Scientist: The target is a DUF2188 domain-containing protein from Actinomycetes.

Target sequence: MADNAWYWTFEDASGTPVEVSADFAGSTFVDQAEAEAWVGEVFADLAAEGVDSVTLFEGDRKVYGPMSLHA

Starting nanobody, numbered sequentially along the chain: EVQLVESGGGLVQPGGSLTLSCAASGSISRIYAMAWYRQAPGKKRELVAGISDRGSTNYADSVKGRFTISRDNAKNSVYLQMNSLRAEDTAVYYCAVFATSPILKMHWGQGTLVTVSS

Predicted starting complex, target first:
Amino acid sequence: MADNAWYWTFEDASGTPVEVSADFAGSTFVDQAEAEAWVGEVFADLAAEGVDSVTLFEGDRKVYGPMSLHA
Amino acid sequence: EVQLVESGGGLVQPGGSLTLSCAASGSISRIYAMAWYRQAPGKKRELVAGISDRGSTNYADSVKGRFTISRDNAKNSVYLQMNSLRAEDTAVYYCAVFATSPILKMHWGQGTLVTVSS
Repeated sequence: MADNAWYWTFEDASGTPVEVSADFAGSTFVDQAEAEAWVGEVFADLAAEGVDSVTLFEGDRKVYGPMSLHA
Repeated sequence: EVQLVESGGGLVQPGGSLTLSCAASGSISRIYAMAWYRQAPGKKRELVAGISDRGSTNYADSVKGRFTISRDNAKNSVYLQMNSLRAEDTAVYYCAVFATSPILKMHWGQGTLVTVSS
């Protein structure tokens, strides 16, 4: 099975990767819906750490993004 | 496309209460979170309260204990009960919906003005 992890990368307003706290760093998900639900739970906390946008991956595949948390 | 309709804003005295409402409609695959933001003149837009599809809530420190966010999933609606209002709560309040249609985006309403003044 090609069971690649789903995960987000986190970017600042310039598109530069943001180092987030350990509570959010390295989080992986079994499917797209779980990844999307997670970001719905934590978007306020991510924004507070300087995250401006998030990008969704499945393994090496970019699914979509960057998606703005501030519109 | 997703459409958000806010209502409930107005002029209120300090210590007063208002309830804001927002209904989401249109081509929505799934809603993951709904939220209220506000923007006062000359300030950046800030998150006021958020609620996830599982019911987890988040509040700005400045409104904790005074504001309560809730949602009605049958109506795709989110509400903000604002109590003990203060002059510094004066702002345009924006409904925001974290939803797929078909990719995940933050969708925004047009805003509703709340003025807290004697």

Colleague: Every structure and effect we discuss comes from computational prediction, and none is measured.

Scientist: Weaker or stronger: the binder with I103W+M106V?

Colleague: Neither, by prediction, so the start remains the parent sequence. In the binder's CDR3 loop, Trp103 rests against target Tyr64 just as isoleucine does. Val106 trades methionine's contact with target Phe43 for Leu69, while binder Phe98 loses target Gly40 and Met67. Both replacements are hydrophobic, which may be why they are tolerated.

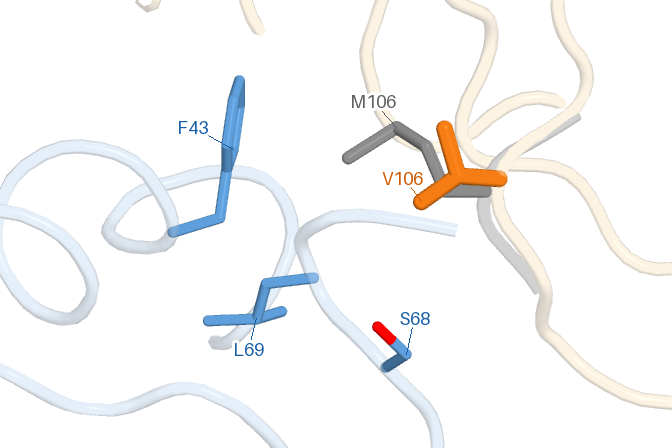
M106V is shown with the old side chain gray, the new one orange, and target Phe43, Ser68 and Leu69 blue. These views use one predicted model apiece and draw its polar contacts as dashes; the text counts only contacts that most of the models share.

Scientist: If we make R30K+S52A, do we lose affinity?

Colleague: No, predicted affinity is kept, and the parent sequence stays. Binder Arg30, in CDR1, only grazes target Ala33, and lysine finds no lasting partner. In CDR2, Ala52 still touches target Glu41 but lacks serine's hydrogen bond to it, suggesting that this bond is dispensable.

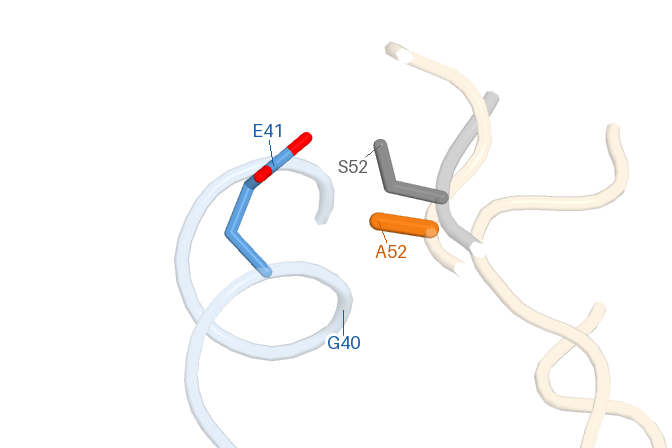
S52A is shown beside target Gly40 and Glu41.

Scientist: Does the F98T+M106T mutant weaken or strengthen the association?

Colleague: It weakens it greatly in the prediction, leaving no reliable binding pose. In the parent sequence, Phe98 lies against target Val39, Gly40, Met67 and Leu69, and Met106 against target Phe43. Two short, polar threonines probably cover this greasy surface poorly, though their effects can't be separated.

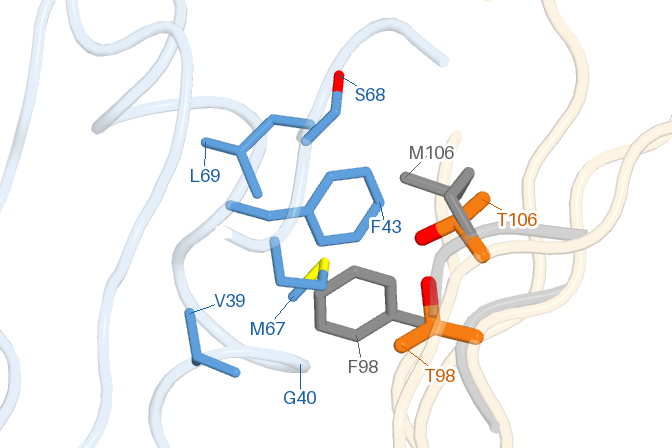
F98T+M106T is laid onto the parent's pose, near target Val39, Phe43, Met67 and Leu69.

Scientist: Does L104W strengthen how the binder holds onto the target?

Colleague: No, modelled binding stays roughly where it is, so the parent sequence is unchanged. Leu104 in CDR3 meets target Trp8, Glu36, Tyr64 and Met67. The larger tryptophan also reaches target Val39 and Val54, but those extra contacts bring no clear benefit here.

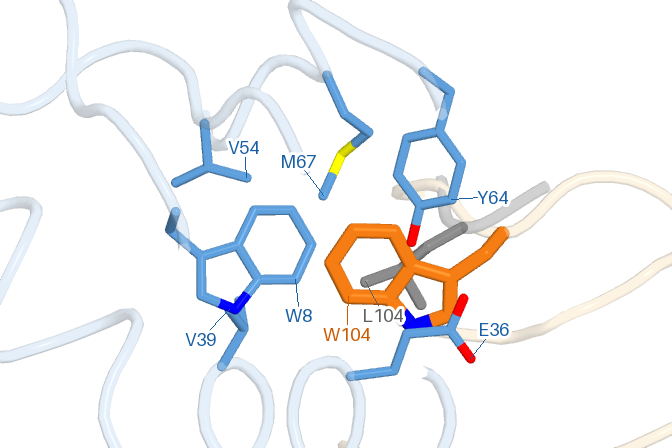
L104W is shown among target Trp8, Glu36, Val39, Val54, Tyr64 and Met67.

Scientist: Is A33Q+S52H harmful or helpful to the complex?

Colleague: Very harmful, by prediction, and the binder can no longer be placed with confidence. Binder Ala33 normally sits against target Gly40 and Phe43, and binder Ser52 against target Glu41. Both small residues lie close to the target helix, so larger ones may not fit.

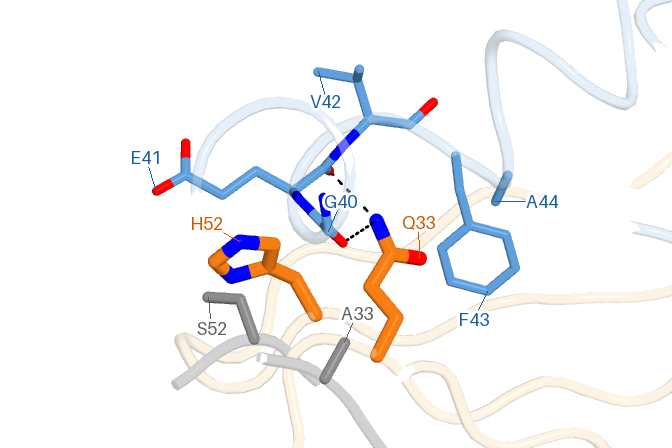
A33Q+S52H is shown with target Gly40, Glu41, Phe43 and Ala44.

Scientist: Is S52K+S56Y likely to strengthen binding?

Colleague: No, it is expected to weaken it severely. Both CDR2 serines hydrogen-bond to target Glu41 in the parent sequence. Lysine might seem a natural partner for glutamate, but the bulk of the new pair may outweigh that attraction. With no trustworthy pose for this mutant, that remains a guess.

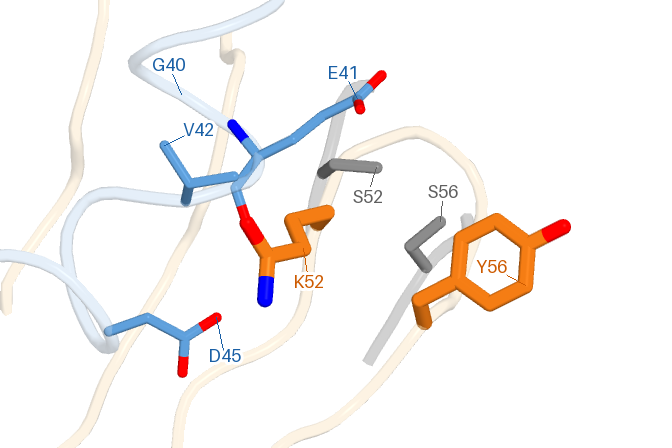
S52K+S56Y is shown near target Gly40, Glu41, Val42 and Asp45.

Scientist: Weaker or stronger with Y32L+N58Y?

Colleague: Stronger, as computed, and this becomes the parent sequence. Leu32 in CDR1 still touches target Glu36, but gives up tyrosine's hydrogen bond to it and the contact with target Ala37. Tyr58 in CDR2 meets target Ala44, as asparagine does. Elsewhere, binder Met106 gains target Leu69, and binder Leu104 loses target Glu36. An aromatic ring may cover the alanine better, but neither edit is tested alone.

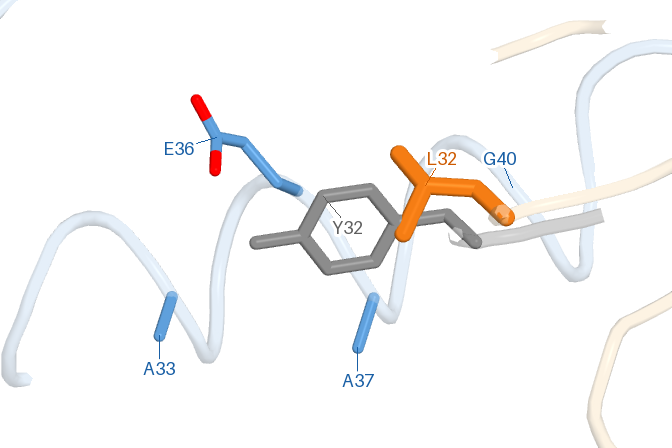
Y32L is shown beside target Ala33, Glu36, Ala37 and Gly40.

Scientist: If we make F98L, do we lose affinity?

Colleague: No, we gain predicted affinity, and the edit is carried forward. In this parent sequence, Phe98 touches target Val39, Gly40, Phe43, Met67 and Leu69, whereas leucine keeps only Phe43 and Met67. Lost contacts don't explain a gain. Perhaps the smaller side chain, still hydrophobic, lets the surfaces settle together more comfortably.

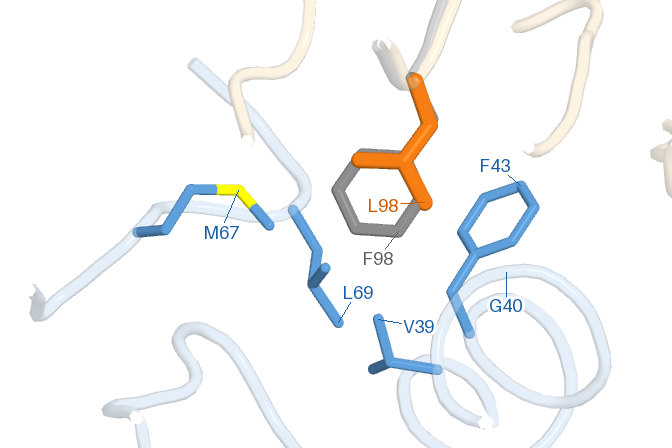
F98L is shown among target Val39, Gly40, Phe43, Met67 and Leu69.

Scientist: Does Y58M+L98F weaken or strengthen the association?

Colleague: It weakens the modelled association. Binder Met58 keeps target Ala44 but loses Ala48, which tyrosine reaches in the current parent sequence. Binder Phe98 spreads back over target Val39, Gly40 and Leu69, keeping Phe43 and losing Met67. Undoing the favorable leucine edit could account for the drop, so methionine's share is unclear.

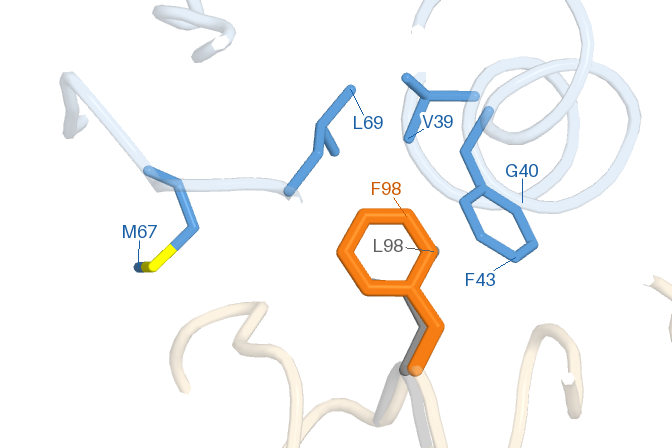
L98F is shown with target Val39, Gly40, Phe43, Met67 and Leu69.

Scientist: Does A33H+L98I strengthen the binder's hold?

Colleague: No, predicted binding gets far weaker. Binder His33 keeps alanine's contacts with target Gly40 and Phe43, even adding a hydrogen bond to the Gly40 backbone. Binder Ile98 retains target Phe43 but loses Met67. Histidine may crowd the helix, or isoleucine's branch near the backbone may fit poorly.

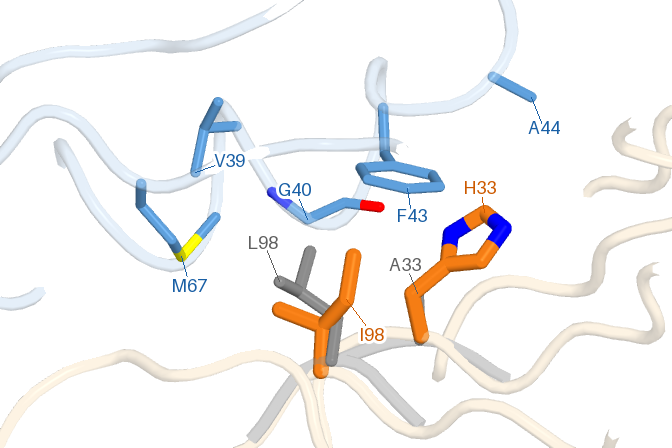
A33H+L98I is shown near target Val39, Gly40, Phe43 and Met67.

Scientist: Is L32Y+L104W harmful or helpful?

Colleague: Helpful in the prediction, and both edits enter the parent sequence. Restored binder Tyr32 touches target Ala37 as well as Glu36. Binder Trp104 adds target Glu36, Val39 and Val54 to leucine's Trp8, Tyr64 and Met67. Binder Leu98 shifts from target Phe43 and Met67 to Val39, while binder Lys105 picks up Met67. Since L104W is neutral in the starting design, the gain may depend on its new neighbors, on Tyr32, or on both.

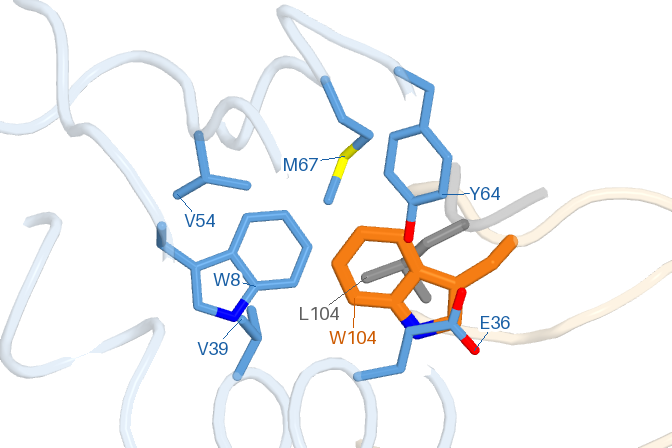
L104W is shown with target Trp8, Glu36, Val39, Val54, Tyr64 and Met67.

Scientist: Is S56D likely to strengthen binding?

Colleague: No, it is predicted to be about neutral and isn't kept. Binder Ser56 now only brushes target Glu41. Aspartate puts a negative charge near that glutamate without evident cost, perhaps because water screens the repulsion.

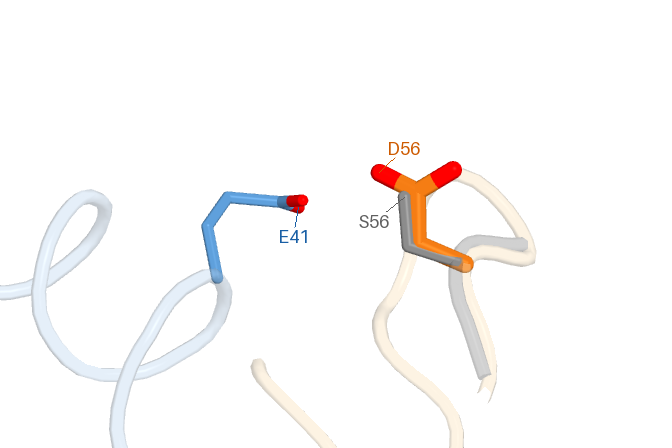
S56D is shown beside target Glu41.

Scientist: Weaker or stronger: the binder with W104Q?

Colleague: Much weaker, as modelled. Glutamine hydrogen-bonds to target Tyr64 and the Glu36 backbone, and still touches Glu36 and Met67, while binder Leu98 regains target Met67. But tryptophan's packing against target Trp8, Val39, Val54 and Tyr64 is gone. This single edit suggests that polar bonds can't replace a large nonpolar surface in this pocket.

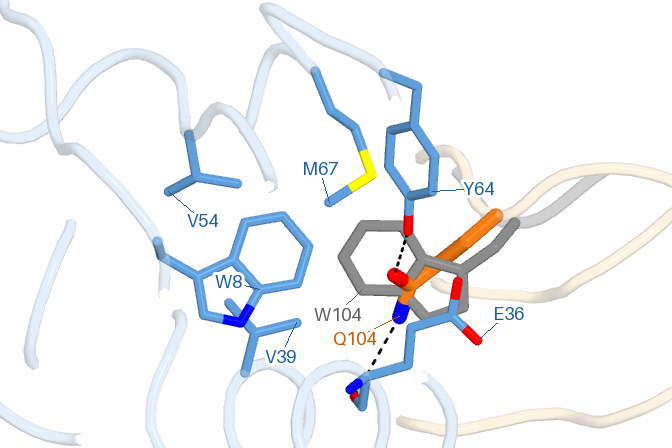
W104Q is shown among target Trp8, Glu36, Val39, Val54, Tyr64 and Met67.

Scientist: If we make R54Y+Y58F, do we lose affinity?

Colleague: No, computed affinity holds about level, and the parent sequence stays. In CDR2, Tyr54 leans on target Glu41 as arginine does, and Phe58 touches target Ala48 as well as Ala44. Neither the arginine's charge nor the hydroxyl of binder Tyr58 seems essential.

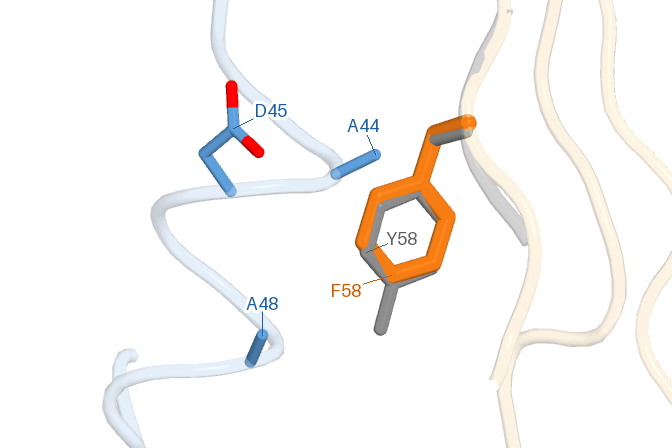
Y58F is shown near target Ala44, Asp45 and Ala48.

Scientist: Does the A33M+Y58E mutant weaken or strengthen the association?

Colleague: It weakens it sharply, by prediction. Binder Met33 still meets target Gly40 and Phe43, and the binder's framework Tyr37 gains Phe43, but methionine may be too large for alanine's place. Binder Glu58 keeps target Ala44 while bringing a negative charge close to Asp45. Crowding, repulsion or both could be responsible.

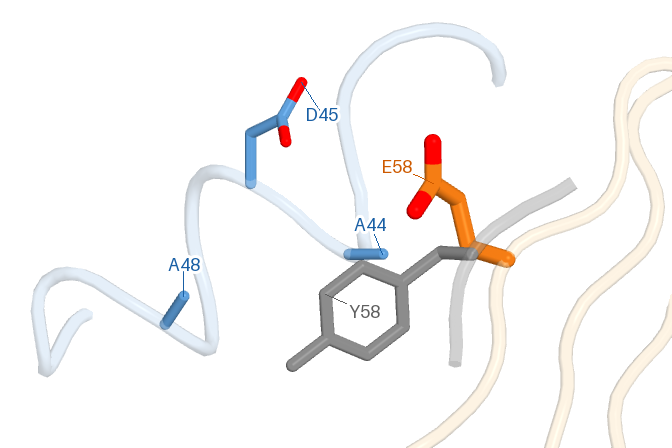
Y58E is shown near target Ala44, Asp45 and Ala48.

Scientist: Does Y32S+S56R strengthen how the binder holds on?

Colleague: No, modelled binding gets weaker. Binder Ser32 hydrogen-bonds to the backbone of target Glu36, while binder Arg56 bonds to the backbone of target Glu41 and forms a salt bridge with Asp45. Binder Arg30 also settles against target Ala33. However, tyrosine's packing against target Glu36 and Ala37 disappears, and binder Trp104 loses target Val54. Those losses may outweigh the new polar bonds.

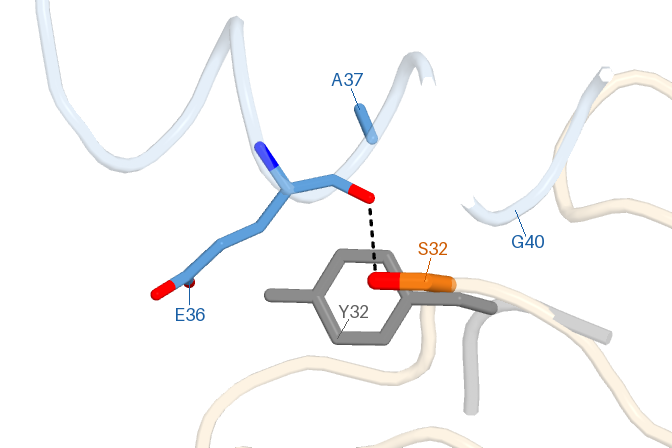
Y32S is shown beside target Glu36, Ala37 and Gly40.

Scientist: Is K105I harmful or helpful to the complex?

Colleague: Harmful, according to the prediction. Lysine and isoleucine both touch target Met67 from CDR3, but the binder's framework Trp108 loses its hydrogen bond to the backbone of target Ala71. The branched residue may shift the loop, making the cost indirect.

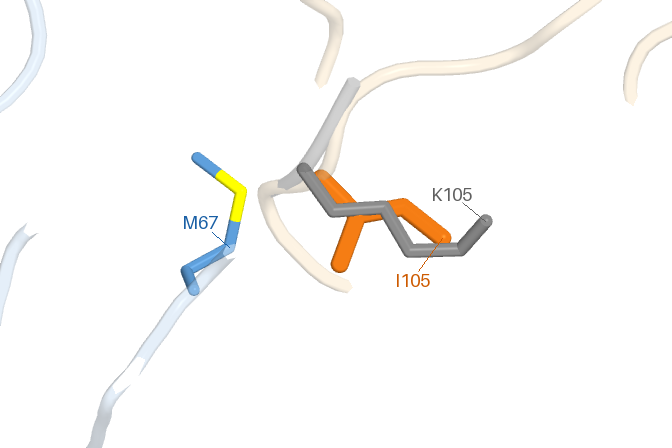
K105I is shown beside target Met67.

Scientist: Which design ranks highest overall?

Colleague: The one carrying N58Y+F98L+L104W, with tyrosine back at position 32. It is predicted to bind far better than the start, with moderate confidence in the modelled interface.

Its sequence: EVQLVESGGGLVQPGGSLTLSCAASGSISRIYAMAWYRQAPGKKRELVAGISDRGSTYYADSVKGRFTISRDNAKNSVYLQMNSLRAEDTAVYYCAVLATSPIWKMHWGQGTLVTVSS

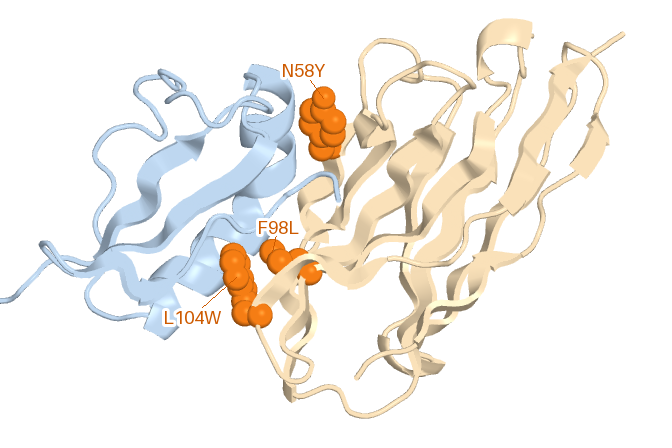
The whole final complex is shown with the target pale blue, the binder pale orange, and side chains that differ from the start as orange spheres.

Scientist: What does this target want from a binder?

Colleague: The predictions favor a well-fitted hydrophobic CDR3. That means a large nonpolar residue at 104, tryptophan in the best design, facing target Trp8, Val39, Val54, Tyr64 and Met67. Leucine is preferred over phenylalanine at binder position 98, and a hydrophobic residue at 106 covers target Phe43 and Leu69. Binder Lys105 is better kept than swapped for isoleucine.

Along the target helix, they favor alanine at binder position 33, a small residue at 52, and aromatic rings at 32 and 58, although this evidence comes from paired edits. The binder's framework adds Leu47 against that helix, and Tyr37 and Trp108 against the target's tail.

They disfavor mutants with bulk at binder positions 33 or 52, polar replacements at 104 or at 98 and 106 together, and possibly a negative charge at 58. Extra hydrogen bonds or salt bridges don't appear to compensate for poorer packing.